# Mutating a minibinder against HPr

The target was the phosphocarrier protein HPr from Eubacterium.

Target sequence: MKSFKHNIKDELGLHARPASVLATEAKKYSSKITVTANDKTVDGASMIGLMTMALKHGQEITINIEGDDEDNAYAGLQALCQESV

Starting binder: GHKKSSEEKLLKKVMEKMVEDHDEFDELFEKNWKEVEELRKKGGYDPEEWKKLKKEVGKEAEKLLKKFLKRNGLPEDKEVIKRIKEFYLKAFFQ

Predicted complex (target, then binder):
């Protein structure tokens, strides 16, 4: 199991565009990926789940990763979040 | 007022159910995302192509949402459907 924290840098928060980017990346991996914030946890590969969290600019999220390819998912999701979330 | 409060409660309940039972919406999302990416790869400069795609995506989302509401015994409230469709469309067309 691996996890990391990320602060939402998009000025509009985790709206539909960064949510879809994150969900699409999460789907590349067989690992179970979840996003936790505000005492809620949603499937990180679900655009609907991510958008319903209504996360704002600067808010900290925790990405949780568990599975056979978790090392690859950790590296890929970390890079994606720094670039686009 | 009174109607708006009832609408907000229904909207929240529907959204919570969509999060719990999300596979069909995520499948539609994947399909629509690929269509948007294909249009971007072609250059995507024609506003009429974007308008046509938006209309098609909206129709698909509304159809799935109505099916979902019926399956879950939830009211097919026109304003809630409109708001969820608008929420979905913003993923692709902003």
């Amino acid at each position: 199991m691996k996890s990391f924290k990320h602060n939402i840098k998009d000025e509009l928060g985790l709206h539909a565009r960064p949510a879809s980017v994150l969900a699409t990346e999460a789907k590349k991996y067989s690992s179970k990926i979840t996003v936790t914030a505000n005492d809620k946890t949603v499937d990180g590969a679900s655009m609907i789940g991510l958008m319903t969290m209504a996360l704002k600019h600067g808010q900290e999220i925790t990405i949780n990763i568990e599975g056979d390819d978790e090392d690859n998912a950790y590296a890929g999701l970390q890079a994606l979040c720094q670039e686009s979330v | 007022g009174h109607k708006k409060s009832s609408e907000e409660k229904l909207l929240k309940k529907v959204m919570e159910k969509m999060v719990e039972d999300h596979d069909e919406f995520d499948e539609l999302f994947e399909k629509n995302w690929k269509e948007v990416e294909e249009l971007r790869k072609k250059g995507g400069y024609d506003p009429e192509e974007w308008k046509k795609l938006k209309k098609e995506v909206g129709k698909e989302a509304e159809k799935l949402l109505k099916k979902f509401l019926k399956r879950n015994g939830l009211p097919e409230d026109k304003e809630v459907i409109k708001r969820i469709k608008e929420f979905y469309l913003k993923a692709f067309f902003q």

All structures and outcomes here were computed, and none was measured in an experiment.

Trial 1. The H22→P variant's predicted grip on the target was about as tight as the starting design's. Binder H22 had rested against the target's S46, which proline only grazed, and binder V19 lost contact with target G49. Neither contact seemed essential, but the starting design remained the incumbent.

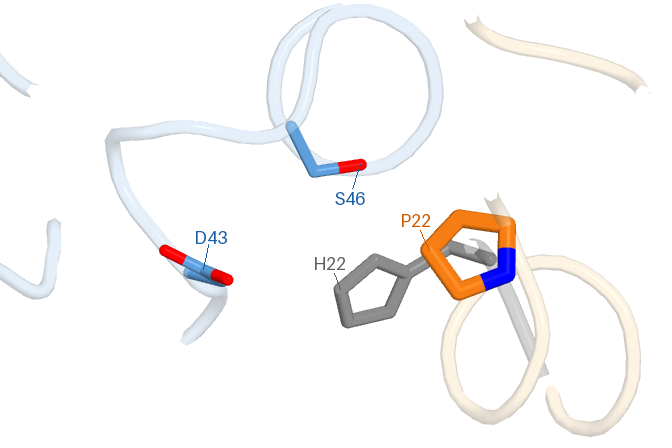
H22→P near target D43 and S46, with the old side chain in gray, the new one in orange and target residues in blue. These views use one predicted model apiece and draw its polar contacts as dashes; the discussion ignores those that don't recur across predictions.

Trial 2. The W33→F variant seemed, in the model, to bind more strongly than the incumbent. Tryptophan had touched only the target's R17, whereas phenylalanine lay against A16, R17 and S20. The smaller ring probably fitted more closely along this target helix. The mutation was kept.

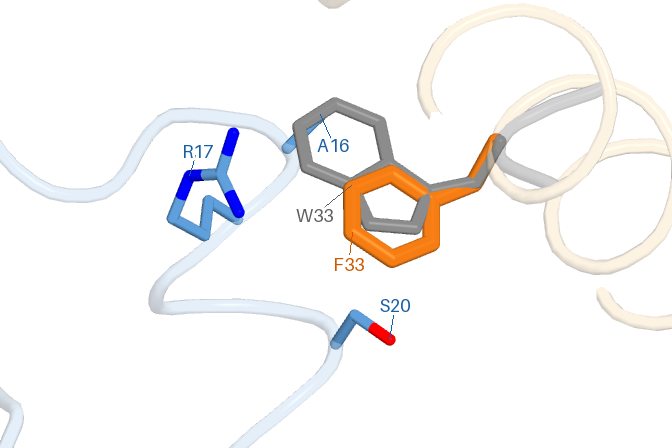
W33→F with target A16, R17 and S20, the old binder laid onto the new pose.

Trial 3. F29→L was expected to strengthen the complex. Leucine retained the target's M47 and M51 and traded A16 for I48, suggesting that a branched aliphatic side chain suited this greasy patch better than a flat ring. Among other shifts, binder E30 gained a hydrogen bond to target S20, while binder H22 lost one to target S46. This variant became the incumbent.

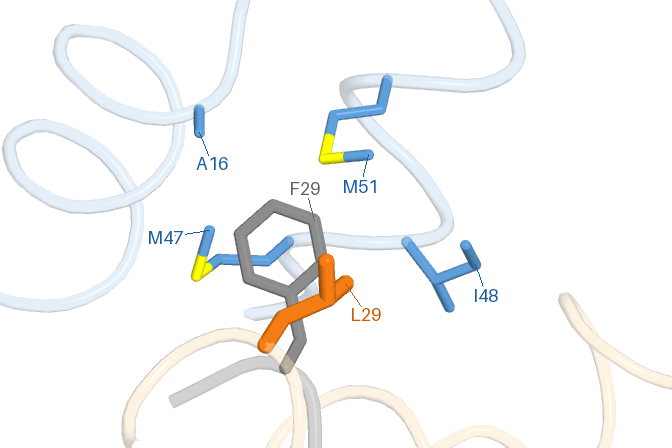
F29→L among target A16, M47, I48 and M51.

Trial 4. With D26→N, L29→E, E30→R and F33→H, the binder was predicted to bind far worse. No reliable pose emerged, so the new contacts were unknown. Binder D26 had hydrogen-bonded to the target's S46 and the backbone of M47 and I48, and the other three had also been at the interface. Placing glutamate against a hydrophobic patch was one plausible cost, but no single mutation could be blamed.

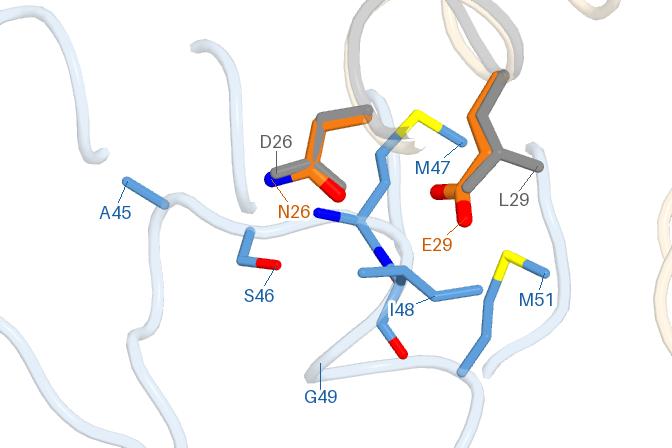
D26→N and L29→E near target S46, M47, I48 and M51, the variant laid onto the earlier design's pose.

Trial 5. Following E30→Y, computed binding was reduced. Tyrosine still touched the target's M47 but lacked glutamate's hydrogen bond to S20, and the salt bridge from binder E37 to target R17 also disappeared. Extra bulk apparently could not replace these polar interactions, and E30 stayed.

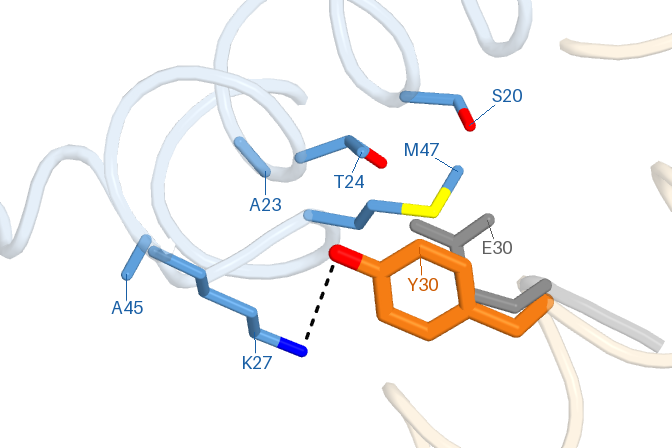
E30→Y with target S20, K27 and M47.

Trial 6. In silico, the E37→H variant's affinity declined relative to the incumbent. Glutamate had formed a salt bridge with the target's R17, while histidine, usually neutral, found no lasting partner. Binder E30 also let go of target S20 and M47. The missing negative charge was a likely cause, and the mutation was dropped.

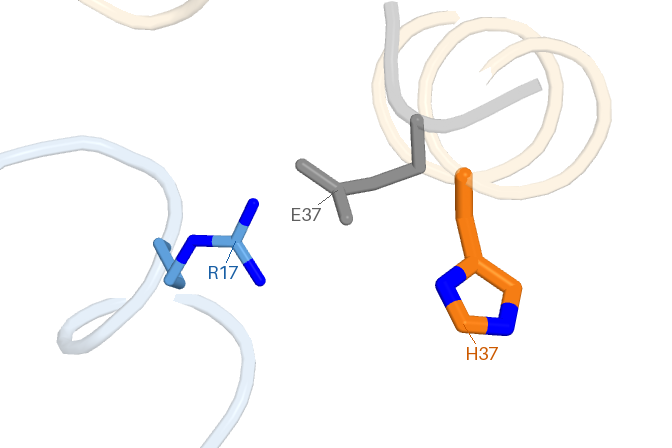
E37→H beside target R17.

Trial 7. The variant combining L29→G, E37→L, A91→L and F92→Y had a far looser predicted grip. Glycine gave up L29's hydrophobic contacts, and L37 could not pair with the target's R17. L91 still touched target M51 but lost a backbone hydrogen bond to A16, while Y92 reached M47 and M51 in addition to A16. Binder D26 also lost its hydrogen bond to target S46. The losses presumably outweighed the gains, and all four mutations were discarded.

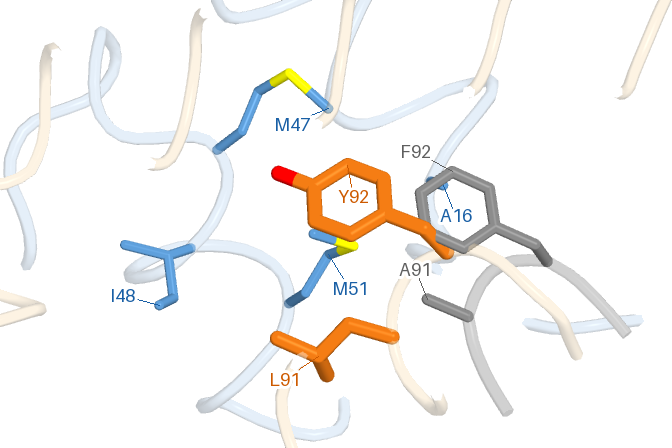
A91→L and F92→Y with target A16, M47, I48 and M51.

Trial 8. The Y88→F variant appeared, computationally, to bind about as strongly as the incumbent. Tyrosine had no steady target contact in that design, and phenylalanine merely brushed the target's I48. The hydroxyl seemed to matter little at this stage, and Y88 was retained.

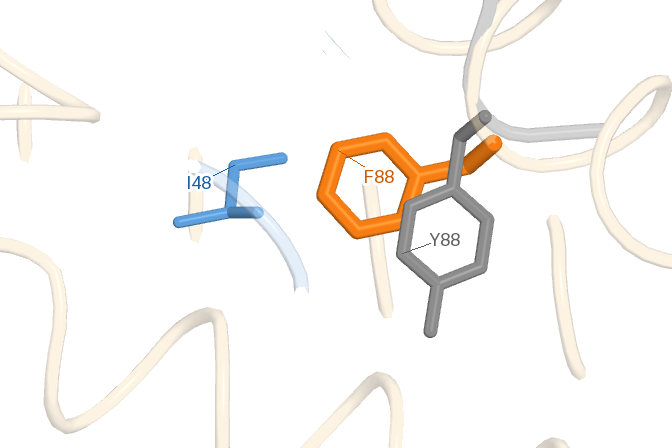
Y88→F near target I48.

Trial 9. H22→L with F87→Y was expected to weaken the complex greatly. Binder H22 had touched the target's S46, and F87 had sat against M51 and T52, but the variant could not be placed with confidence. Since position 22 had tolerated proline, the added hydroxyl at 87 was a reasonable suspect, although neither mutation was tested alone.

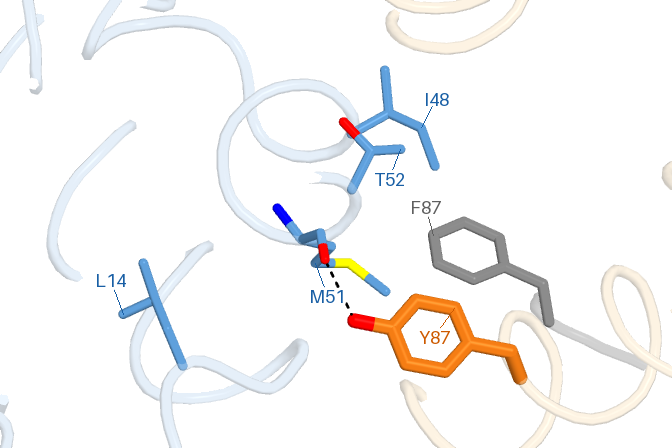
F87→Y near target L14, I48, M51 and T52.

Trial 10. With E37→Y, the binder was predicted to bind worse. Like histidine, tyrosine lost the salt bridge to the target's R17, and binder E30 again released target S20 and M47. Two different rings had now given the same result, supporting a preference for an acid at position 37.

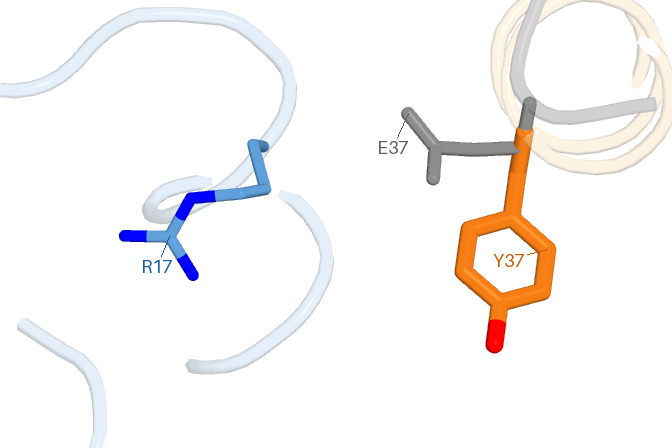
E37→Y beside target R17.

Trial 11. Following H2→T, modelled binding was essentially unaltered. Neither side chain, near the start of the binder's first helix, made steady contact with the target. The incumbent stood.

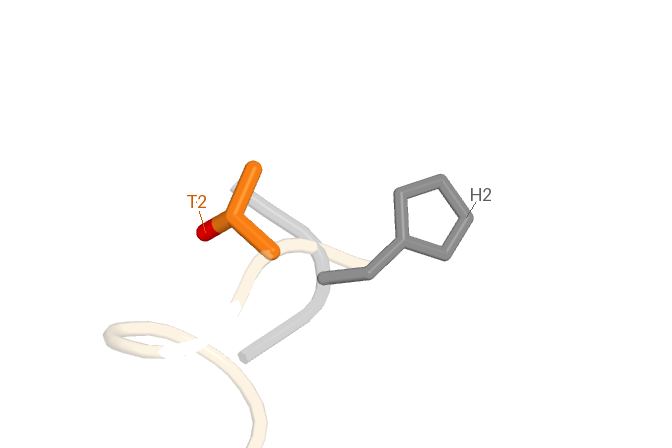
H2→T, with no target residue close enough to draw.

Trial 12. In silico, affinity with D21→N and A91→R improved over the incumbent. Binder position 21, in a loop, stayed off the target. R91 preserved the backbone hydrogen bond to the target's A16 and exchanged alanine's contact with M51 for one with H15. Binder F33, F87 and Y88 gained target M47, A54 and I48, respectively, though L29 lost M51. Arginine's reach may have helped, but its effect was not isolated. Both mutations were carried forward.

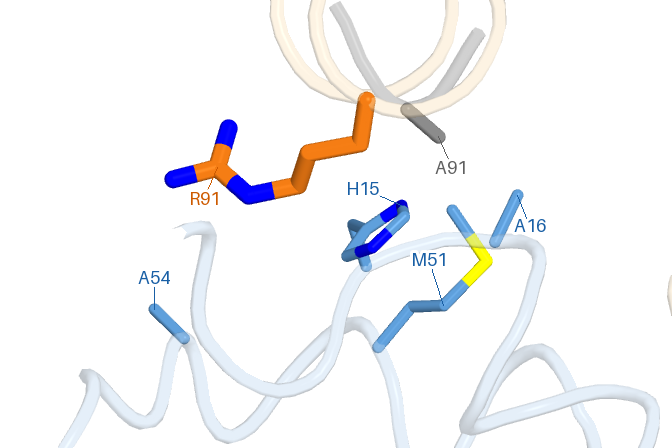
A91→R with target H15, A16, M51 and A54.

Trial 13. The variant with D26→N and K41→R had a far looser computed grip. Binder position 41 engaged the target with neither side chain, and N26 kept the hydrogen bonds to the target's S46 and the backbone of M47 and I48. The contacts therefore did not explain the drop. One possibility was that charged aspartate accepted those bonds more strongly than a neutral amide.

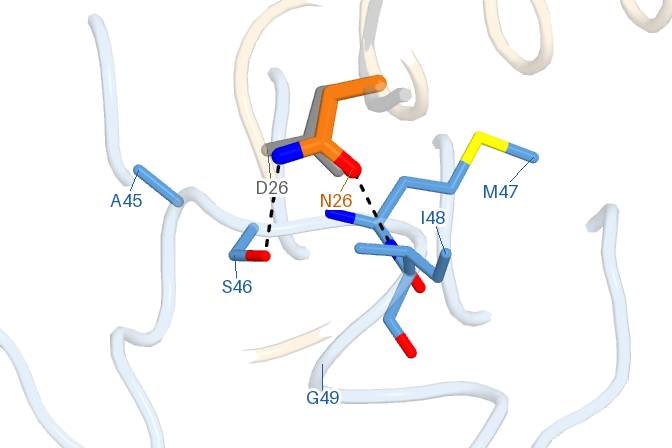
D26→N near target S46, M47 and I48.

Trial 14. The variant with D26→N and K90→V seemed, by prediction, to bind far less strongly than the incumbent. This time N26 lost the hydrogen bonds and only skimmed the target's M47, while binder position 90 remained off the interface. D26→N was never tried alone, but large drops with different non-contacting partners pointed to it. Backbone NH groups at the start of a helix, as here on the target, often favor a negative charge.

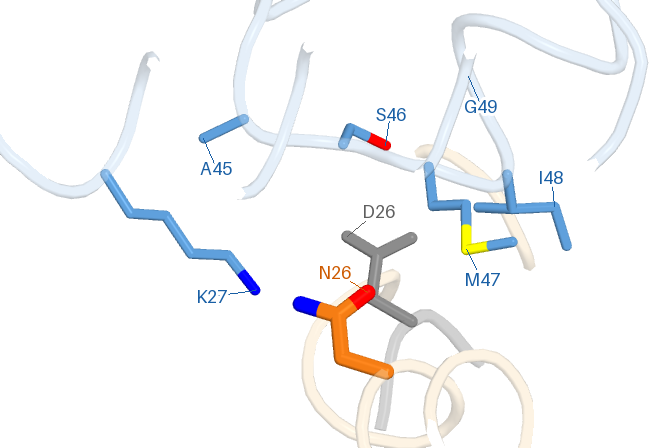
D26→N with target K27, S46, M47 and I48.

Trial 15. E38→K was expected to leave the complex about as stable as before. Unlike its neighbor E37, binder E38 had no steady target partner, and lysine found none either. That probably made the charge reversal harmless, but it was not adopted.

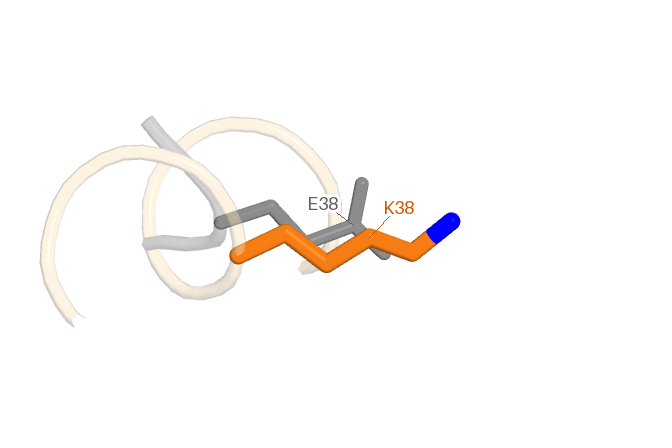
E38→K, with no target residue within drawing range.

Trial 16. With K55→R and G58→A, the binder was predicted to bind about equally well. Both positions lay in the binder's third helix, without lasting target contacts before or after. The incumbent was unchanged.

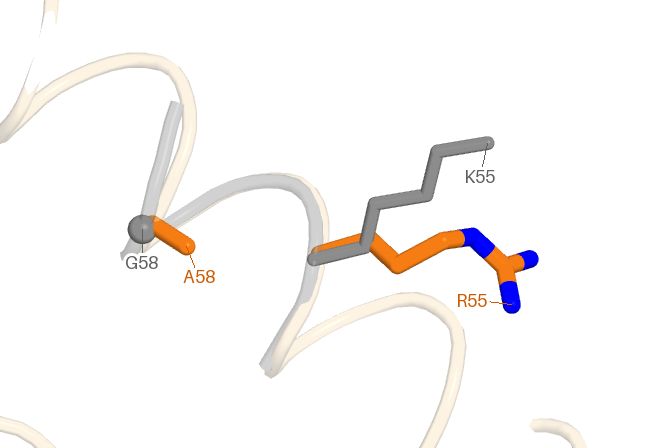
K55→R and G58→A, with no target residue near enough to show.

Trial 17. Following E48→K, K66→L, I81→V and F92→M, computed binding was enhanced. The first three positions did not engage the target. F92 had touched the target's A16, M47 and M51, whereas methionine touched only A16. The contacts offered no clear explanation, and no single mutation could take the credit. All four were kept.

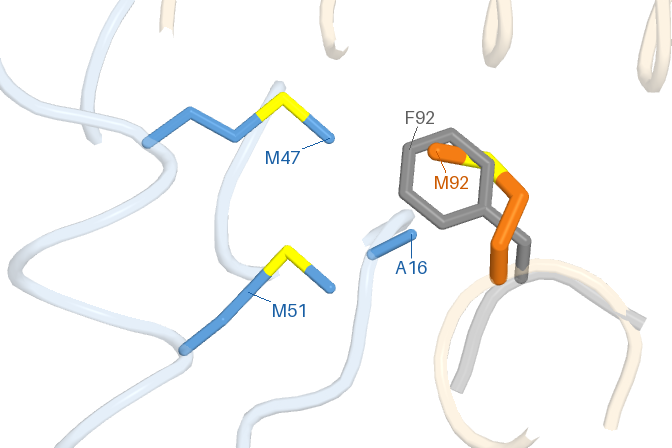
F92→M with target A16, M47 and M51.

Trial 18. In silico, affinity with D26→Y, F87→K, Y88→W and Q94→N fell far below the incumbent's. No dependable pose was found. The mutations removed the aspartate beside the target's S46, put a charge where F87 had met M51, T52 and A54, enlarged a tyrosine that by then hydrogen-bonded to T52, and shortened a glutamine touching L12. Any of these could have contributed.

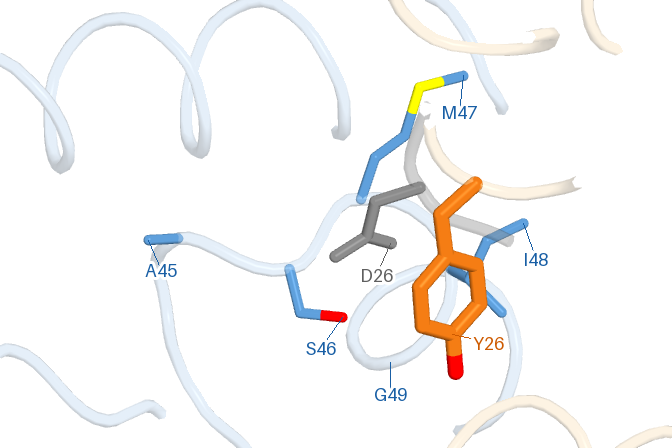
D26→Y near target S46, M47 and I48.

The best design came from trial 17 and carried D21→N, F29→L, W33→F, E48→K, K66→L, I81→V, A91→R and F92→M. It was predicted to bind far better than the start, with a confidently modelled interface.

Final binder: GHKKSSEEKLLKKVMEKMVENHDEFDELLEKNFKEVEELRKKGGYDPKEWKKLKKEVGKEAEKLLLKFLKRNGLPEDKEVVKRIKEFYLKRMFQ

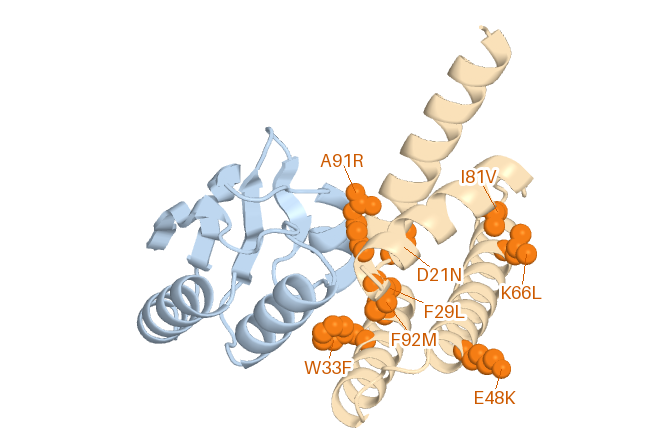
The final complex, with the target in pale blue, the binder in pale orange and side chains that differ from the start as orange spheres.

The predictions favored hydrophobic cover for the target's M47, I48, M51 and T52, supplied by binder M15, M18, V19, F25, L29, F87 and Y88. Size appeared to matter: leucine beat phenylalanine at 29, and phenylalanine beat tryptophan at 33, against target A16, R17 and S20. Binder R91 and M92 met the target's H15 and A16 region, though each arrived with other mutations.

The predictions also favored three binder acids: D26 at the target's S46 and adjoining backbone, E30 near S20 and K27 (forming a salt bridge with K27 in the final design), and E37 opposite R17. They argued against replacing these acids, even D26 with the similar asparagine. More tentatively, since the evidence came from combined mutations, they argued against glycine or glutamate at 29 and tyrosine or lysine at 87.